The target is 3-hydroxyacyl-CoA dehydrogenase from Betaproteobacteria.

Target sequence: MSNFIVRKVAVLGAGVMGAQIAAHCVNAKVPVVLFDLPAKEGPKNGIVLKAIEGLKKLSPAPLGNKDDAACIEVANYDDHLELLKGCDLIIEA

Starting nanobody, numbered sequentially along its chain: EVQLVESGGGVVQPGGSLRLSCAASGFLSNVIMSYWYRQAAGIERELIAAIFSDGAEAYVDSVKGRFTISRDNSENTMYLQMNSLRAEDTGLYYCATFERVSGGDWTYKWGQGTLVTVSS

Predicted structure:
């Protein structure tokens, strides 16, 4: 079983690879949610938010439009696991 | 029918090199990204390398500097060049693609894998 339709993607792990995967989903207009551990200090989604900010430093720029960073839905494993029910594809980065 | 076929796996000594290939039938459509995964026995599969539609490459730390993902559009083939192989690189290596299909939906595909064994 290697083919299926994807309407929403979950990316698990907001390292540089995970953030780039999420950015390219947004460029292609594929809905995506990016997950990591909750931050120990500050906003609970702070790890994911920092990874998204880090996309702006990469060359070539992963997002076709930097404002599209807001289209990446942010999540953490403690608060948002239920979002996985709506995702057709889960990519562990 | 669209298929992904990995090849190039084998037995190699530590420090050696292998080049894996991932050939796709019908692989010239709107692919947004392509991947290599690996799976060692008793361990969850891990995403190790990705190449994106704009040519950007991404790697996990454990392979960065040793492995190189590439794509040859004229041959409809993706590659993984693996250098400085270690025993912990032993596993089944899969390629996968994420591509647009007719009607505006996206599909995810992956192959059956090719085995890499690093042992002395």
């Amino acid at each position: 079983m290697s083919n299926f339709i994807v309407r929403k993607v979950a990316v698990l792990g907001a390292g540089v690879m995970g953030a780039q995967i999420a950015a390219h989903c947004v460029n292609a207009k594929v809905p995506v949610v990016l997950f990591d551990l909750p931050a120990k200090e500050g906003p609970k989604n702070g790890i994911v938010l920092k990874a998204i900010e880090g996309l702006k430093k990469l060359s070539p720029a992963p997002l076709g439009n930097k404002d599209d960073a807001a289209c990446i839905e942010v999540a953490n494993y403690d608060d948002h696991l239920e979002l996985l029910k709506g995702c057709d594809l889960i990519i562990e980065a | 029918e669209v298929q992904l076929v990995e090849s190039g796996g084998g037995v190699v000594q530590p420090g050696g090199s292998l080049r894996l290939s991932c050939a796709a039938s019908g692989f010239l459509s709107n692919v947004i990204m392509s991947y290599w995964y690996r799976q060692a026995a008793g361990i969850e599969r891990e995403l190790i390398a990705a190449i994106f539609s704009d040519g950007a490459e991404a790697y996990v730390d454990s392979v960065k500097g040793r492995f190189t993902i590439s794509r040859d559009n004229s041959e409809n083939t993706m590659y993984l060049q693996m250098n400085s192989l270690r025993a912990e690189d032993t596993g089944l290596y899969y390629c996968a693609t994420f591509e647009r299909v007719s009607g505006g939906d996206w599909t995810y595909k992956w192959g059956q894998g090719t085995l890499v064994t690093v042992s002395s």

All structures and outcomes here come from computational predictions, not from measurements.

## Design 1: Ala50→Tyr

Ala50, in the binder's CDR2, only grazes target Met17. With tyrosine here, predicted binding is weaker than for the starting nanobody, which remains the reference. The variant cannot be placed confidently on the target, perhaps because the position has too little room for a ring.

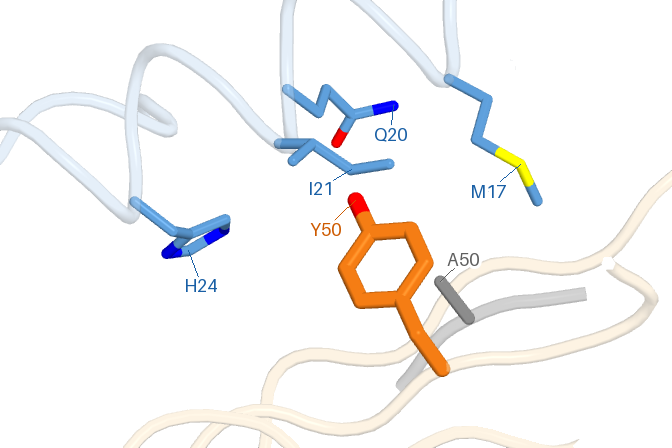
Ala50→Tyr beside target Met17, Gln20, Ile21 and His24, with the old side chain gray, the new one orange and target residues blue. Throughout, dashed lines are the polar contacts of just the one model drawn; some don't hold up in repeat predictions, and the text doesn't count them.

## Design 2: Met33→Val + Tyr35→Ile + Phe98→Trp + Tyr108→Arg

In CDR1, Met33 contacts target Ile21 and Tyr35 brushes target Ile91. In CDR3, Phe98 rests on target Val6, Val9, Val30 and Leu89, while Tyr108 contacts target Phe4 and Leu89 and shares a backbone hydrogen bond with Phe4.

Predicted affinity decreases, and no reliable pose emerges. Extra bulk and charge may suit this hydrophobic patch poorly, but no single replacement can be blamed.

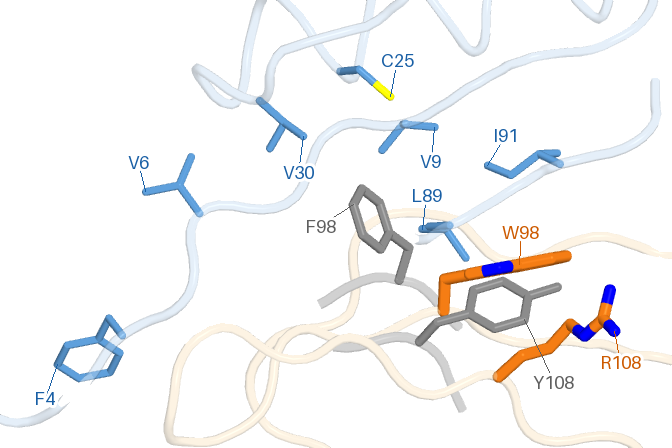
Phe98→Trp + Tyr108→Arg near target Phe4, Val6, Val9, Val30 and Leu89.

## Design 3: Asp54→Pro + Phe98→Leu + Asp105→Ser + Lys109→Ser

Asp54 in CDR2 skims target His24, Pro60 and Ala61. In CDR3, Phe98 covers the hydrophobic patch, Asp105 touches target Ile5 and forms a salt bridge with target Arg7, and Lys109 meets target Asn3.

Predicted binding is reduced. Without a dependable model of the complex, the cause remains open.

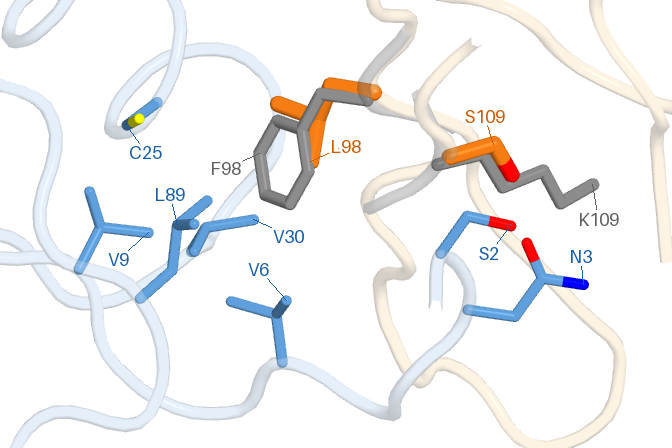
Phe98→Leu + Lys109→Ser, overlaid on the reference pose, near target Asn3, Val6, Val9 and Val30.

## Design 4: Tyr108→Leu

Tyr108 lies against target Phe4 and Leu89. Leucine gives a predicted loss, and the binding geometry becomes uncertain. Since leucine is hydrophobic and could make the same backbone hydrogen bond, the size or flat shape of the ring probably matters.

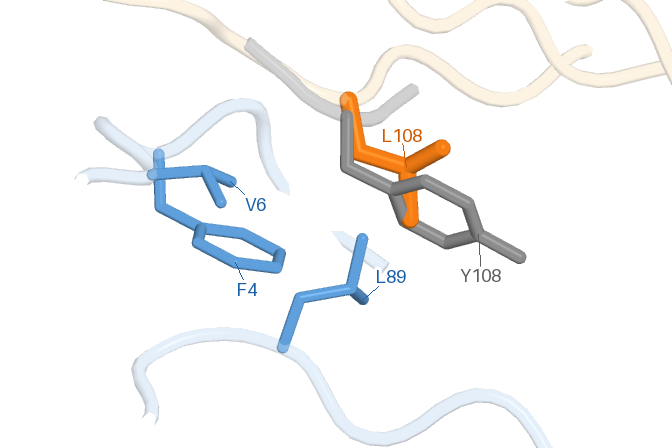
Tyr108→Leu with target Phe4, Val6 and Leu89.

## Design 5: Phe52→Asn

Phe52 in CDR2 covers Gln20, Ile21 and His24 on a target helix. Predicted affinity is lower with asparagine. No trustworthy pose is found, plausibly because a small polar amide cannot supply the ring's broad nonpolar surface.

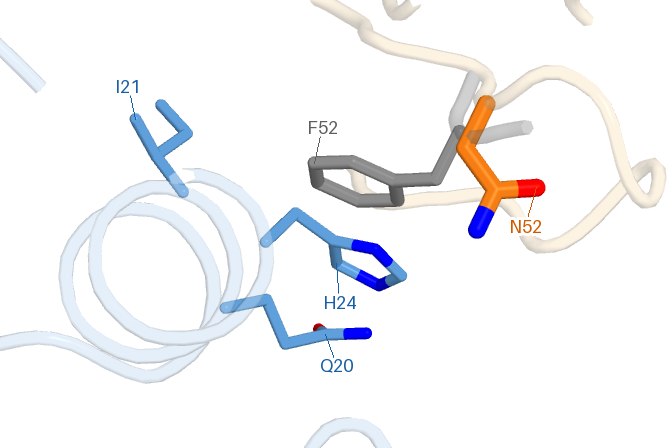
Phe52→Asn, overlaid on the reference pose, with target Gln20, Ile21 and His24.

## Design 6: Phe98→Tyr

This replacement adds a hydroxyl to the ring that sits among target Val6, Val9, Val30 and Leu89. Predicted binding is weaker, and the nanobody's placement is unresolved. The hydroxyl would probably give up water without finding a good hydrogen-bond partner.

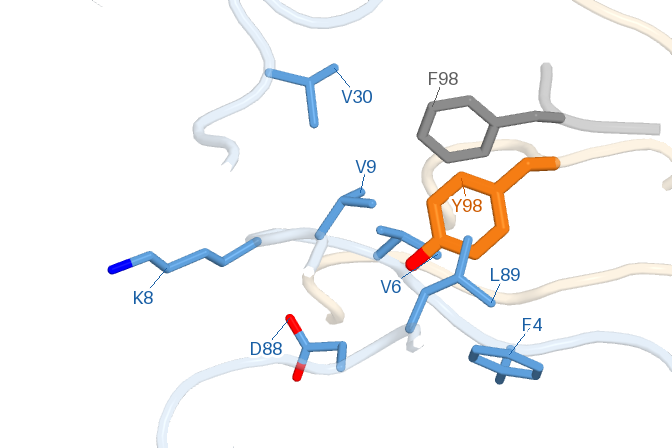
Phe98→Tyr, overlaid on the reference pose, among target Val6, Val9, Val30 and Leu89.

## Design 7: Lys109→Asp

Lys109 contacts Asn3 in the target's N-terminal loop, and aspartate reverses its charge. Predicted binding is improved, so this design becomes the reference.

Asp109 still touches target Asn3. Elsewhere, binder Met33 gains contact with target His24, while binder Asp105 loses its salt bridge to target Arg7. These mixed changes do not clearly explain the gain.

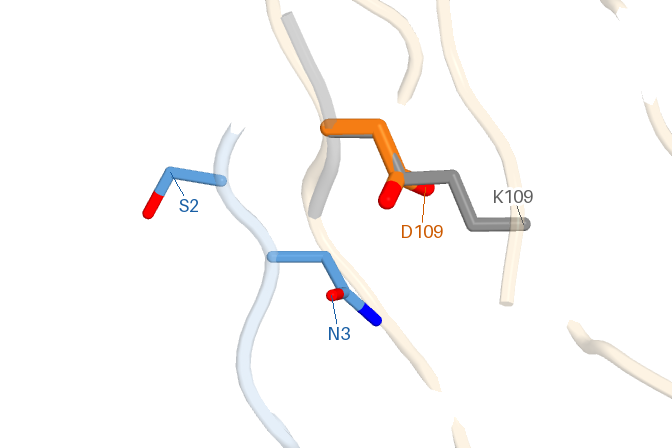
Lys109→Asp beside target Ser2 and Asn3.

## Design 8: Tyr35→Leu

In the new reference, Tyr35 of CDR1 leans on target Ile21. Leucine brings a large predicted gain and is carried forward with Asp109.

Leu35 makes no consistent target contact, and binder Met33 no longer reaches target His24. New contacts therefore cannot account for the result, although removing a bulky ring may let the surrounding surfaces fit better.

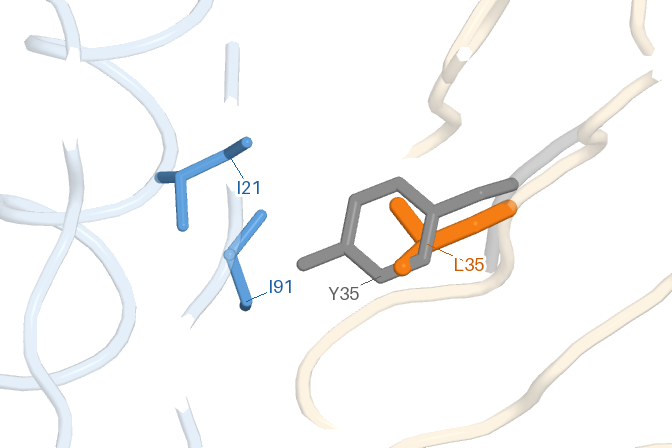
Tyr35→Leu with target Ile21 and Ile91.

## Design 9: Thr107→Lys

Thr107 in CDR3 lies along target Phe4 and Ile5. With lysine, predicted affinity decreases.

Lys107 keeps target Ile5 but exchanges Phe4 for Asn3. Binder Asp105 regains its salt bridge, and binder Trp106 trades packing against target Ala28 for a hydrogen bond to its backbone and contact with target Val6. The added polar interactions apparently do not repay the altered packing.

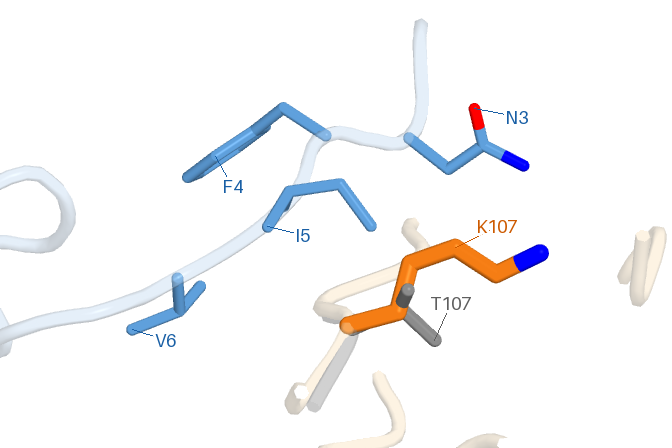
Thr107→Lys along target Asn3, Phe4, Ile5 and Val6.

## Design 10: Ala58→Val + Tyr59→Arg + Trp106→Phe + Tyr108→Arg

In CDR2, Ala58 contacts target Met17, which Tyr59 only grazes. Trp106 rests on target Ala28 and Val30, and Tyr108 on target Phe4 and Leu89. Their backbones pair with target Val6 and Phe4, respectively.

Predicted binding is greatly reduced. Val58 adds target Val16 and Gln20, and Arg59 stays peripheral. Phe106 keeps its backbone bond but leaves target Ala28, while Arg108 loses target Phe4 entirely. The CDR3 losses are a plausible cause, though neither replacement is isolated.

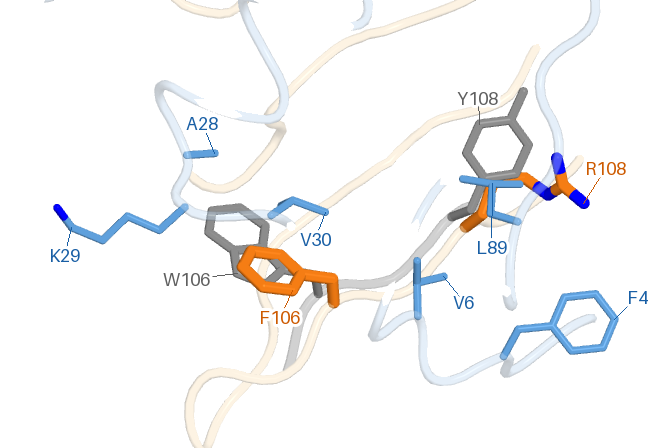
Trp106→Phe + Tyr108→Arg with target Phe4, Val6, Ala28, Val30 and Leu89.

## Design 11: Ile32→Val

Ile32 in CDR1 touches His24 and Ala28 on the target helix. Predicted binding is essentially unchanged with valine, and the reference keeps isoleucine. Both contacts survive, suggesting that the extra carbon contributes little.

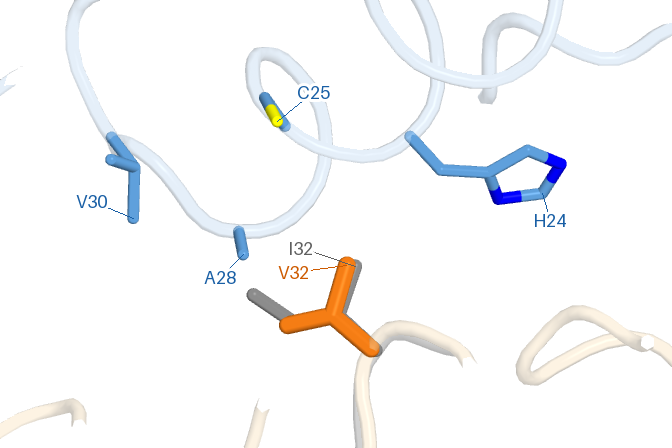
Ile32→Val near target His24, Cys25, Ala28 and Val30.

## Design 12: Thr107→Pro

Thr107 contacts target Phe4 and Ile5 from between the two backbone-paired CDR3 residues. Predicted affinity is much lower with proline.

The pose shifts, leaving Pro107 without a steady partner. Binder Trp106 loses its backbone bond to target Val6, and binder Phe98 and Asp105 part from target Val6 and Ile5, respectively. New contacts with target Leu89 and Glu92 do not compensate. In this sequence context, proline's rigidity seems to disturb the pairing.

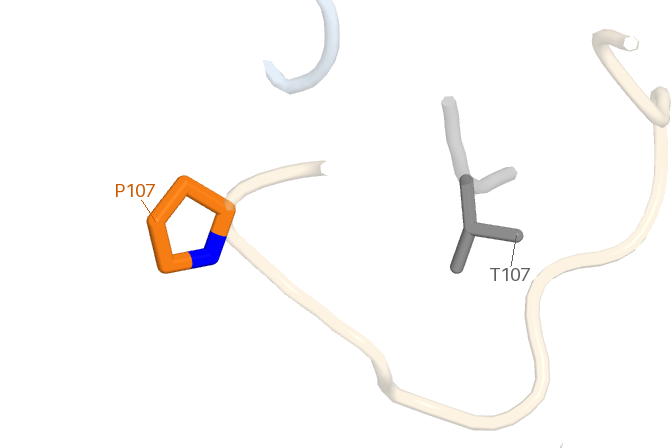
Thr107→Pro, with the reference binder overlaid on the new pose and no target residue near enough to draw.

## Design 13: Met33→Ile + Ala58→Met + Tyr59→Phe + Tyr108→Ile

Met33 meets target Ile21, Ala58 and more faintly Tyr59 touch target Met17, and Tyr108 engages target Phe4 and Leu89.

The combination causes a large predicted loss and yields no credible pose. This is consistent with a need for the ring at binder position 108, although the other replacements may contribute.

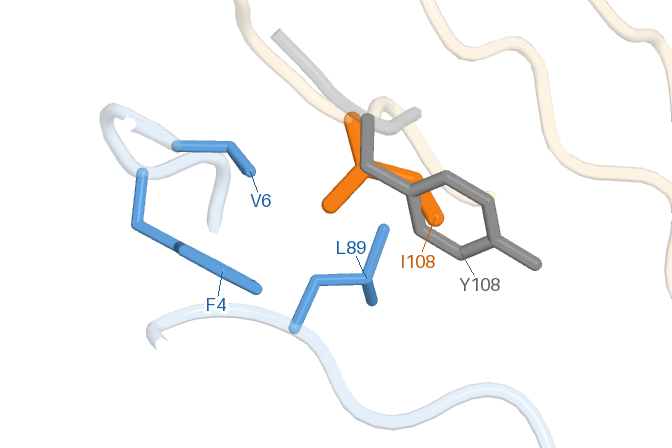
Tyr108→Ile with target Phe4, Val6 and Leu89.

## Design 14: Ala58→Leu

Ala58 presents just a methyl group to target Met17. Predicted binding is weaker with leucine, even though Leu58 also reaches target Gln20 and binder Gln112 picks up target Met1. The contacts do not explain the loss, but crowding against the helix is possible.

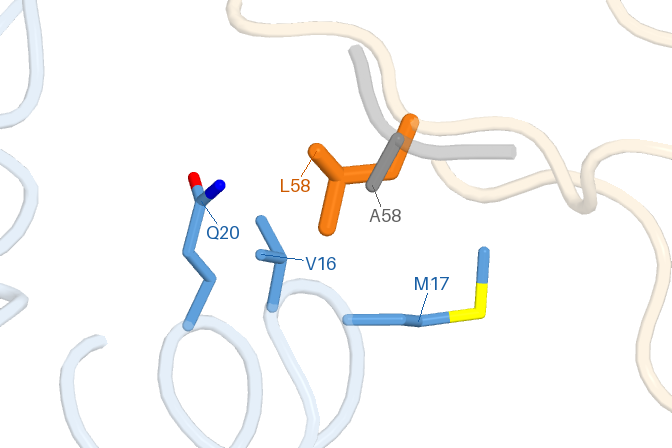
Ala58→Leu beside target Val16, Met17 and Gln20.

## Design 15: Ala58→Tyr

The same methyl group facing target Met17 now gives way to an aromatic side chain. Predicted affinity decreases.

Tyr58 touches target Val16, Met17 and Gln20 and hydrogen-bonds to Gln20, while binder Asp54 gains target His24. As with leucine, more contacts bring no benefit, which suggests that the position suits a small residue.

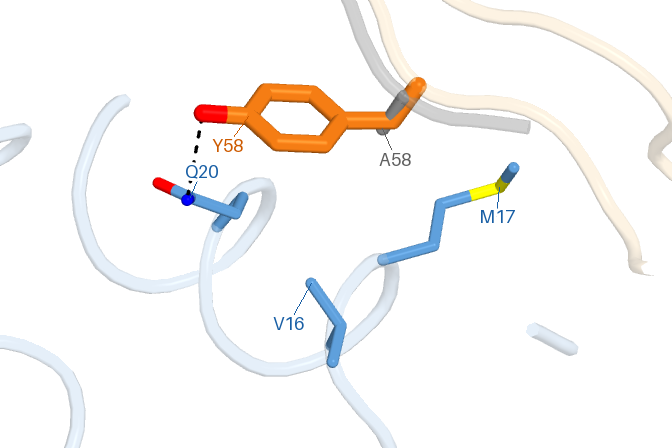
Ala58→Tyr beside target Val16, Met17 and Gln20.

## Design 16: Glu57→Thr + Phe98→Leu + Thr107→Pro + Asp109→Lys

Glu57 in CDR2 skims target Gln20. Phe98 contacts target Val6, Val9 and Val30, Thr107 lies along target Phe4 and Ile5, and Asp109 hydrogen-bonds to target Asn3.

Predicted binding is stronger, and all four replacements enter the reference. Thr57 stays marginal, while Leu98, Pro107 and Lys109 touch target Val6, Ile5 and Asn3, respectively. The backbone of binder Val2 now hydrogen-bonds to target Asn3, binder Arg100 reaches target Ala28, and binder Trp106 shifts its packing from target Ala28 to Val6.

Proline alone gave a large predicted loss, and Lys109 undoes an earlier gain, so these effects probably depend on the surrounding sequence. No single replacement can take the credit.

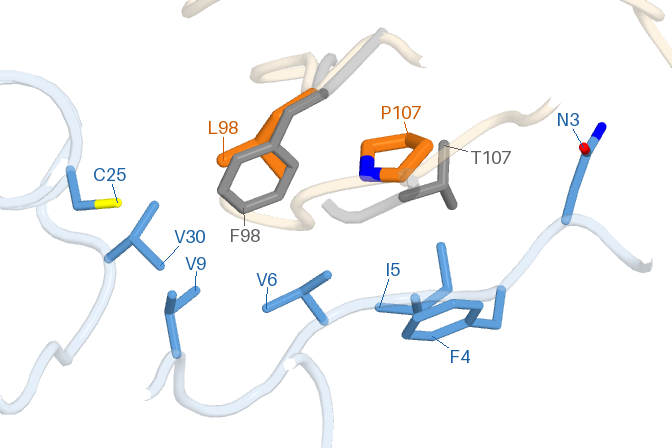
Phe98→Leu + Thr107→Pro with target Phe4, Ile5, Val6, Val9 and Val30.

## What the predictions favor

Design 16 is the best overall, with much higher predicted affinity than the start. It differs from the start by Tyr35→Leu + Glu57→Thr + Phe98→Leu + Thr107→Pro.

Final sequence: EVQLVESGGGVVQPGGSLRLSCAASGFLSNVIMSLWYRQAAGIERELIAAIFSDGATAYVDSVKGRFTISRDNSENTMYLQMNSLRAEDTGLYYCATLERVSGGDWPYKWGQGTLVTVSS

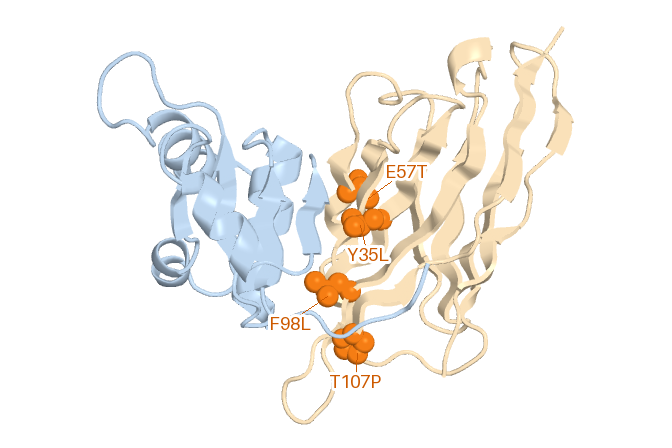
The final complex, with the target pale blue, the binder pale orange and side chains that differ from the start as orange spheres.

The predictions favor a CDR3 that runs along the target's N-terminal loop, with aromatic Trp106 and Tyr108 pairing their backbones with target Val6 and Phe4 and covering nearby hydrophobic residues. Binder position 98 suits a nonpolar side chain, either phenylalanine or, in the final combination, leucine. Against the target helix, the favored binder keeps aromatic Phe52, hydrophobic Met33, small Ala58 and isoleucine or valine at 32. Leucine is strongly preferred to tyrosine at 35.

The predictions disfavor tyrosine at binder position 50, bulk at 58, added polarity at 52 or 98, lysine at 107 and loss of the ring at 108. Proline at 107 is supported only alongside its companion replacements, where the backbone pairing with the target stays intact.